Redesigning a Minibinder Against a Bacillus Endospore Appendage Protein

The target was an endospore appendages core domain-containing protein from Bacillus, represented by this sequence: MTISNLTCCSYKKIVQDRICTAWSITGGEIGVQTIYSNNFSKNITASGFIKYQIGTNEITVDFFQGTTVIDSITLQPQSSGTFTVKGFTHIQIVTATGLHQGEFCMTLSYPLQ

The starting design was a helical minibinder of 70 residues: DEIIEDAIARLEEIKRRGPGYQRRIADALIRRLRRADRELARRAERILDEYEGDERMYYELMELLLEVER

A model of the two together, with the target as the first chain:
């Protein structure tokens, strides 16, 4: 038998970072806050959740690649959403007027190389 | 005013036909335009014209709104 399993031991190292933070936005006409910016790699993958705990109007969570929205989540007050997104450069929360607060957690995965 | 009414009509079309995430920015701009802000209308129209069919339009409209809030 000349064919062997050549799936050798070499593998790319995958780094996983976990980021959790509270967010709080007080909007004028609207509120906009960037809650994460990616300075590392265009091949980032993230899974996580956004909790919207205090506020009276729906919010959106926009995932940007540059100046283009590649994914967006809409949340009602006292709800949460989960996401899995690739290739974003930053994440923004957009709110109505007034105080909006919640939590944000995600796990980022990217190759170390 | 014709420029204000035209800008509002174009923003209402964005709300109706565009992705849902654009709605809040369009609504906010419309509310300010109803306060008879001709300069805002001219600036909005320039963005709408320059970025027609461009995915970057939302970013530009958002920046315009944030600038006038300052």
């Amino acid at each position: 038998m000349t064919i062997s399993n050549l799936t050798c031991c070499s593998y790319k190292k995958i780094v996983q970072d976990r980021i959790c933070t509270a967010w709080s936005i007080t909007g004028g006409e609207i509120g906009v806050q960037t809650i994460y910016s990616n300075n590392f790699s265009k091949n980032i993958t993230a899974s996580g959740f956004i909790k919207y705990q205090i506020g009276t109007n729906e919010i959106t969570v926009d995932f940007f690649q540059g100046t283009t929205v590649i994914d967006s989540i809409t949340l009602q007050p006292q709800s949460s959403g989960t996401f899995t997104v690739k290739g974003f450069t930053h994440i923004q929360i957009v709110t109505a007027t007034g105080l909006h607060q919640g939590e944000f957690c995600m796990t980022l995965s990217y190759p170390l190389q | 005013d014709e420029i204000i009414e035209d800008a509002i009509a174009r923003l209402e079309e964005i709300k109706r036909r565009g992705p849902g995430y654009q709605r809040r920015i369009a609504d906010a701009l419309i509310r300010r335009l109803r306060r008879a802000d001709r300069e805002l209308a001219r600036r909005a129209e320039r963005i709408l014209d320059e970025y027609e069919g461009d995915e970057r339009m939302y970013y530009e409209l958002m920046e315009l709104l944030l600038e006038v809030e300052r």

The site lay across several target strands and their loops. Target residues Ile30, Val32, Phe64, Val69 and Val94 provided nonpolar surface, while Glu29, Glu58 and Asp62 added negative charge. The binder met this site mainly with its second and fourth helices. All structures were predicted, and each effect on binding was estimated from the modelled interface rather than measured. Each trial was compared with the parent sequence, meaning the best design up to that point.

Trial 1 introduced Y58K+E69D, and predicted affinity decreased sharply. Binder Tyr58 had hydrogen-bonded to target Asp62 and rested against Phe64 and Val69, while binder Glu69 had hydrogen-bonded to the target backbone at Glu29 and Ile30. The mutant could not be placed reliably on the target. Loss of the aromatic ring, the shorter reach of aspartate, or both may have been responsible.

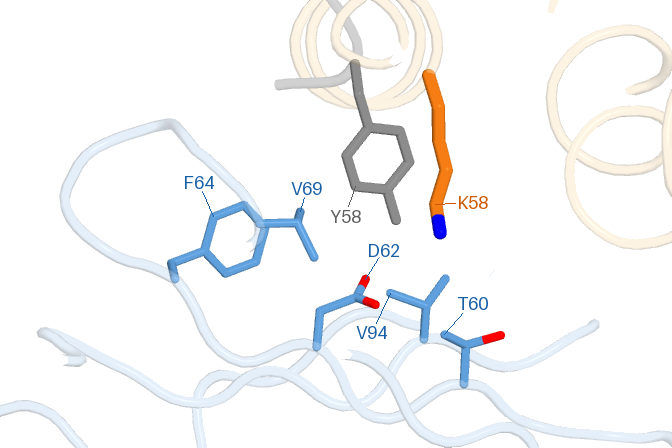
Y58K is shown with the old side chain in gray, the new one in orange, and target residues including Asp62, Phe64 and Val69 in blue. Here and below, any dashes link polar atoms that lie close in one sampled model; the text goes by what most predictions agree on, which may be fewer bonds.

In trial 2, R24F+E39R was predicted to diminish binding. Binder Arg24 had lain against target Ile30, Thr95 and Ala96 and hydrogen-bonded to the backbone of Glu58. Phenylalanine touched target Val94, Thr95 and Ala96 but could not form that bond. Binder position 39 had no persistent target contact in either form, although its charge reversal could have contributed.

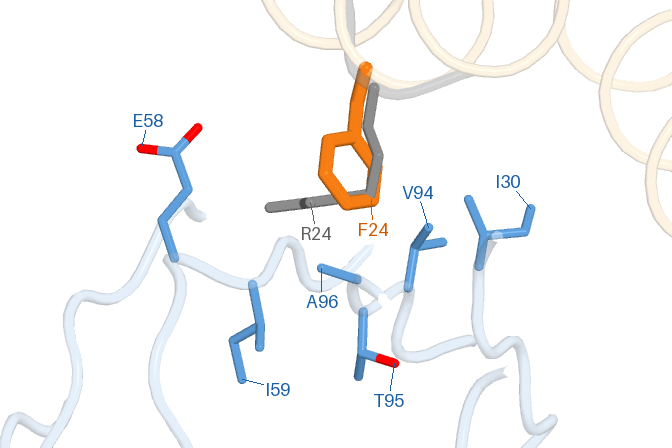
R24F is shown among target Ile30, Glu58, Val94, Thr95 and Ala96.

Trial 3 combined R24Y+R35K+Y59N and was computed to be highly unfavorable. Besides binder Arg24, it replaced Arg35, which had formed a salt bridge with target Glu29, and Tyr59, which had covered target Phe64 and Thr67. No dependable binding geometry emerged, and the effects of the mutations could not be separated.

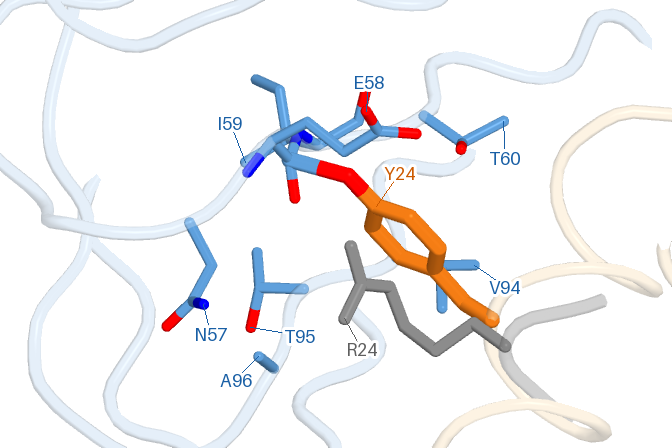
R24Y is shown near target Glu58, Ile59, Val94 and Thr95.

The R23F+R35Y mutant of trial 4 was expected to be a much weaker binder. Binder Arg23 and Arg35 had paired with target Glu58 and Glu29, respectively. Neutral aromatic rings cannot form salt bridges, which may explain why the position of the mutant on this acidic site was uncertain.

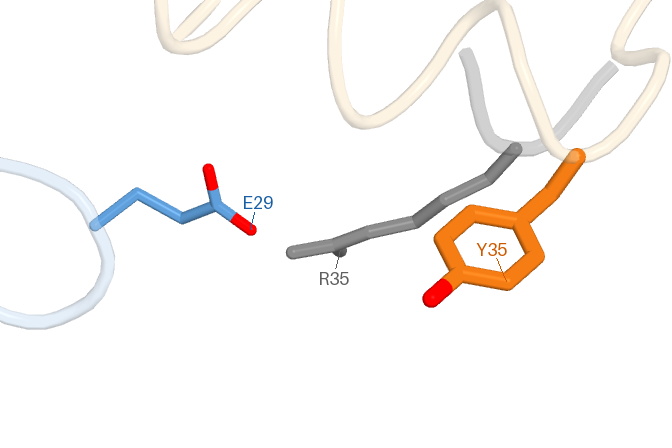
R35Y is shown with target Glu29.

With Y58H+Y59N in trial 5, predicted affinity fell steeply. The neighboring binder tyrosines had together spanned target Asp62, Phe64, Thr67 and Val69. Smaller, more polar side chains probably covered this patch less well, though the modelled complex was too uncertain to show their contacts.

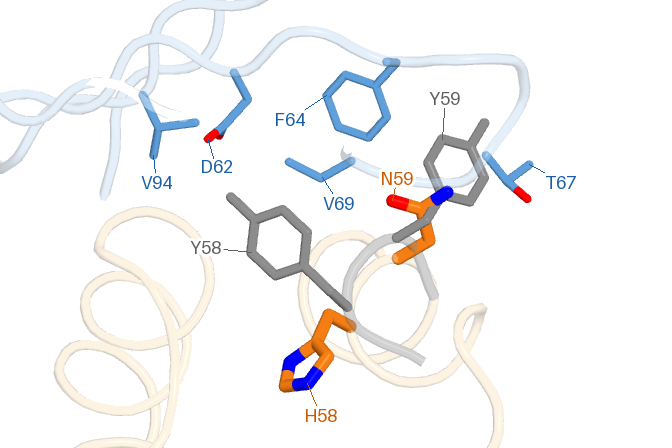
Y58H+Y59N is shown with target Asp62, Phe64, Thr67 and Val69.

Trial 6 made the single mutation E69Q, and predicted affinity increased. Binder Glu69 had hydrogen-bonded to the target backbone at Glu29 and Ile30, but its negative charge sat close to that of Glu29. Glutamine preserved the backbone bonding and also leaned against target Gly28. The likely benefit was relief of charge repulsion without loss of reach. E69Q entered the parent sequence.

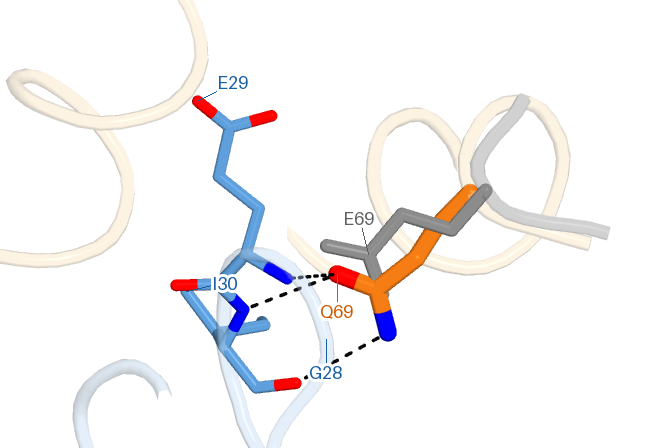
E69Q is shown beside target Gly28, Glu29 and Ile30.

In trial 7, R16A was predicted to diminish binding greatly. Neither residue at this position in the binder's first helix made lasting contact with the target. Nevertheless, binder Tyr58 lost its interactions with target Asp62 and Phe64, and binder Tyr21 parted from target Ser72. The effect appeared indirect, and the contacts did not reveal its origin.

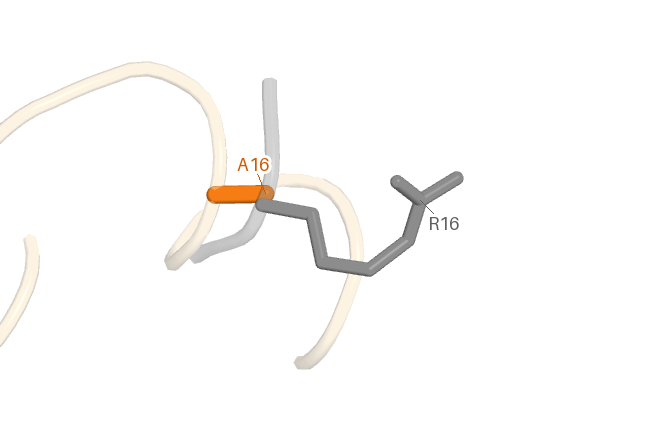
R16A is shown with the old binder superimposed on the new pose and no target residue near enough to draw.

Trial 8, P19K+R24I+E55D, was predicted to boost binding. Binder Ile24 gave up the arginine's contacts and settled against target Ile59 and Val94, plausible partners for a branched hydrocarbon. In the binder's loops, position 19 remained without a regular partner, and Asp55 lacked the contact that Glu55 had made with target Thr68. Binder Tyr21 gained target Asp62, Phe64 and Val94 while leaving Ser72. Binder Arg31 lost its salt bridge to target Glu29, and binder Arg56 its contact with target Thr67. No single mutation could be credited, and all three were carried forward.

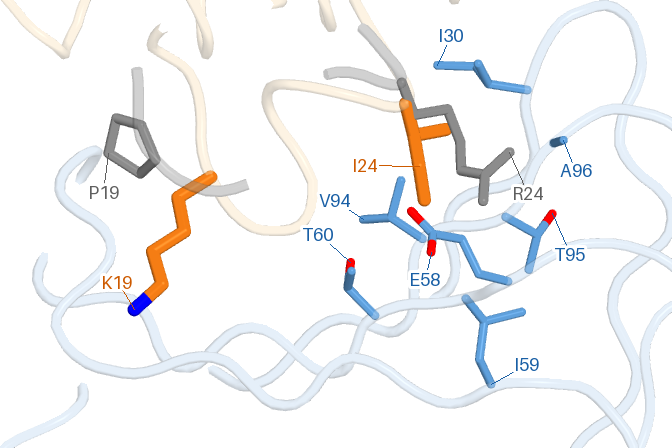
R24I and P19K are shown with target Glu58, Ile59, Val94 and Thr95.

Y21L, in trial 9, was computed to be strongly unfavorable. Binder Tyr21 had nestled against target Asp62, Phe64, Val69 and Val94, with backbone hydrogen bonds to Thr60 and Asp62. With leucine the binder shifted, and this position touched only target Val94, apart from a backbone hydrogen bond to Glu58. Binder Ile24 and Ile25 also lost their nonpolar partners. Although other contacts formed, the aromatic side chain seemed important for seating the second helix.

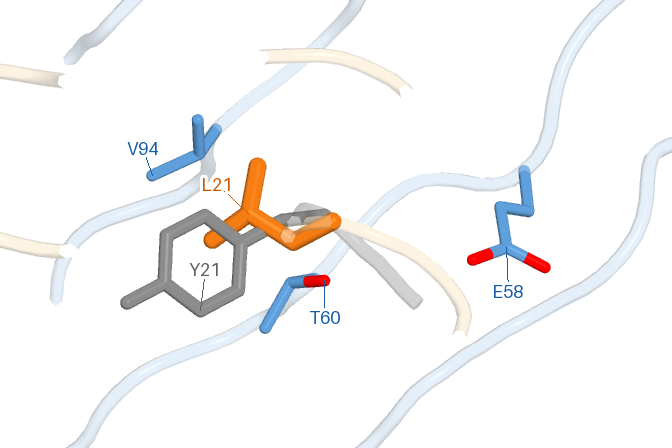
Y21L is shown with target Glu58, Thr60 and Val94, with the old binder overlaid on the new pose.

Trial 10 introduced I25E+L65V, giving a large decrease in predicted affinity. Binder Ile25 and Leu65 had both pressed against target Ile30. Glu25 only grazed it, while Val65 retained that contact but no longer reached target Glu29. Binder Tyr59 also lost target Phe64. A charge beside nonpolar surface and a shortened side chain were both plausible costs.

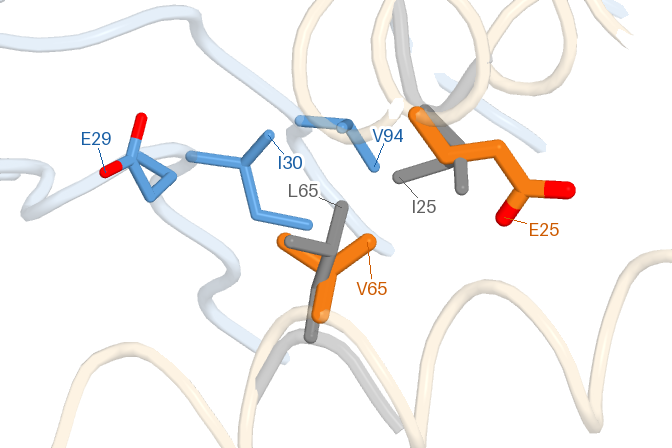
I25E+L65V is shown with target Glu29, Ile30 and Val94.

The Q69L mutant of trial 11 was expected to be a far weaker binder. Leucine still touched target Glu29, but its side chain could not hydrogen-bond to the backbone of Glu29 and Ile30. Binder Ile25, Ala28 and Arg32 also lost packing against that loop. Read with trial 6, this suggested that binder position 69 needed a polar group and that neutrality alone was insufficient.

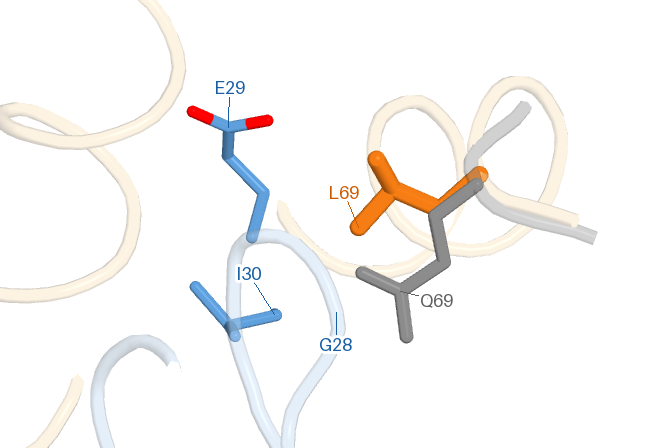
Q69L is shown beside target Gly28, Glu29 and Ile30.

Trial 12 restored three starting residues through I24R+D55E+Q69E, and predicted affinity decreased. Binder Arg24 recovered its original contacts at the expense of target Ile59 and Val94, and binder Glu55 only brushed target Thr68 and Val69. Binder Glu69 again placed a negative charge near target Glu29. Given trial 6, that repulsion probably explained at least part of the decrease.

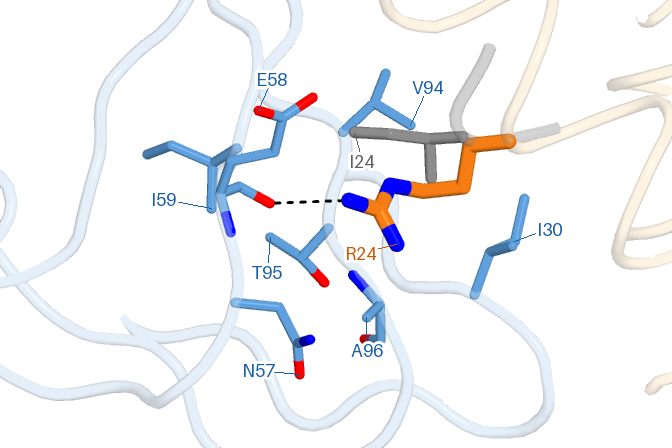
I24R is shown among target Ile30, Glu58, Ile59, Val94 and Ala96.

In trial 13, R35K+R56D+L66H was computed to be unfavorable. Binder Lys35 did not maintain the salt bridge to target Glu29. Binder Leu66 had covered target Ile30 and Val32, whereas histidine scarcely reached Val32. New hydrogen bonds from binder Asp56 to target Thr67 and from binder Asp55 to target Thr68 apparently did not compensate.

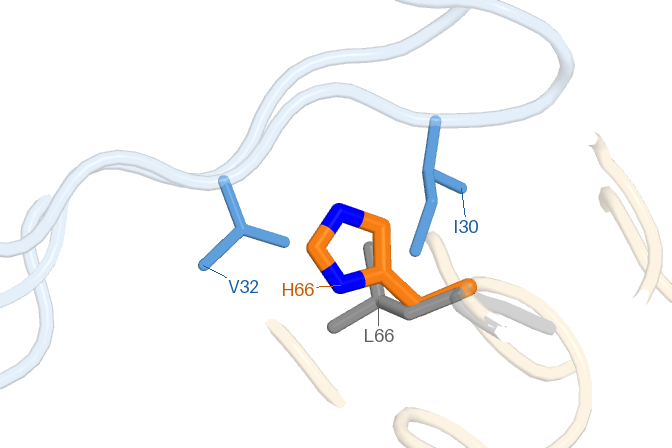
L66H is shown with target Ile30 and Val32.

Trial 14 introduced G20P+I25V, and the mutant was expected to be a stronger binder. Binder Gly20 had lightly touched target Thr60, Asp62, Ser72 and Thr74, while proline skimmed only Thr74. Binder Val25 replaced firm contact with target Ile30 by glancing contact with Ile30 and Val94. Nearby, binder Arg23 gained a salt bridge to target Glu58, and binder Tyr21 moved its packing from target Asp62, Phe64 and Val94 to Thr60 and Ser72. Proline may have stiffened the start of the second helix, but the contacts alone did not explain the gain. Both mutations joined the parent sequence.

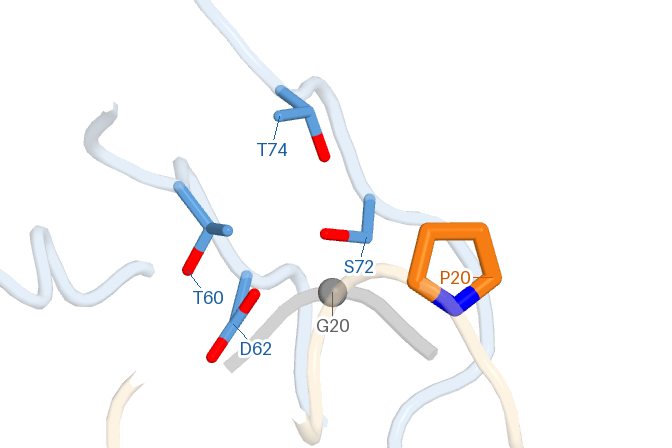
G20P is shown near target Thr60, Asp62, Ser72 and Thr74.

R35K alone, in trial 15, left predicted affinity essentially unchanged. The salt bridge from binder Arg35 to target Glu29 gave way to a marginal contact, so it appeared dispensable here. This suggested that the other mutations mattered more in trials 3 and 13, although their parent sequences differed. Arg35 was retained.

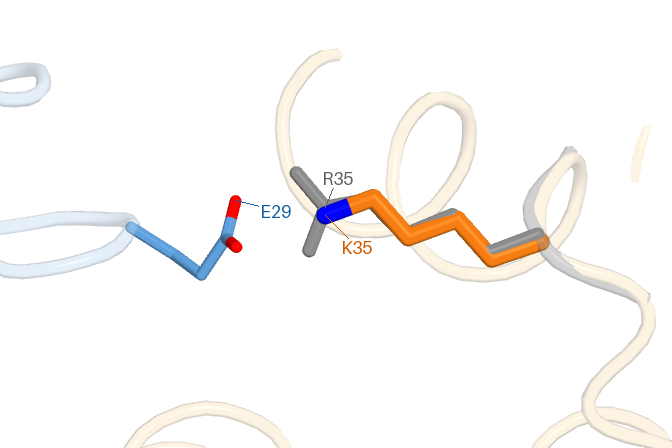
R35K is shown with target Glu29.

Trial 16, A28F+R56N+Y58K, was predicted to diminish binding severely. Binder Ala28 had sat against target Glu29, where phenylalanine may have been too bulky, and binder Arg56 had touched target Thr67. As in trial 1, lysine replaced the tyrosine that engaged target Asp62, Phe64 and Val69. The complex could not be modelled with confidence, leaving the share of each mutation unresolved.

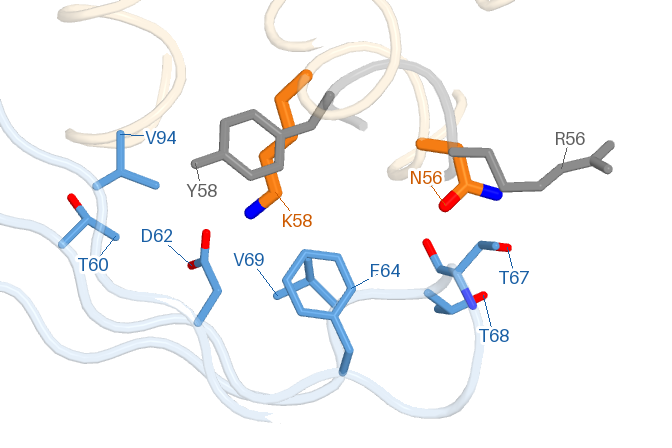
Y58K and R56N are shown with target Asp62, Phe64, Thr67 and Val69.

The best design was that of trial 14, which carried P19K+G20P+R24I+I25V+E55D+E69Q. Its interface was modelled with confidence, and its predicted affinity was much higher than that of the starting design.

Its sequence was: DEIIEDAIARLEEIKRRGKPYQRIVADALIRRLRRADRELARRAERILDEYEGDDRMYYELMELLLEVQR

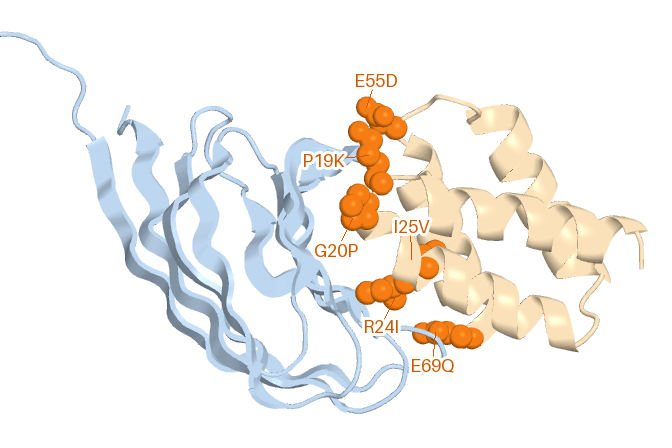
The final complex is shown with the target in pale blue, the binder in pale orange, and side chains that differ from the start as orange spheres.

Overall, the predictions favored a binder that covered the target's nonpolar surface while satisfying the polar groups around it. The clearest evidence supported an aromatic Tyr21 over the target strands and a neutral, hydrogen-bonding Gln69 at the backbone of target Glu29 and Ile30. Binder Arg16 was also preferred to alanine, despite lying outside the interface. Combined mutations gave less direct support for binder tyrosines at 58 and 59 around target Phe64, isoleucine at 24 against target Ile59 and Val94, proline at 20, and aliphatic residues at 25, 65 and 66 near target Ile30 and Val32. Binder Arg23 complemented target Glu58, while binder position 35 accepted arginine or lysine. The predictions disfavored acidic or purely nonpolar side chains at binder position 69, as well as designs that replaced the interface tyrosines or put polar residues at binder positions 25 and 66.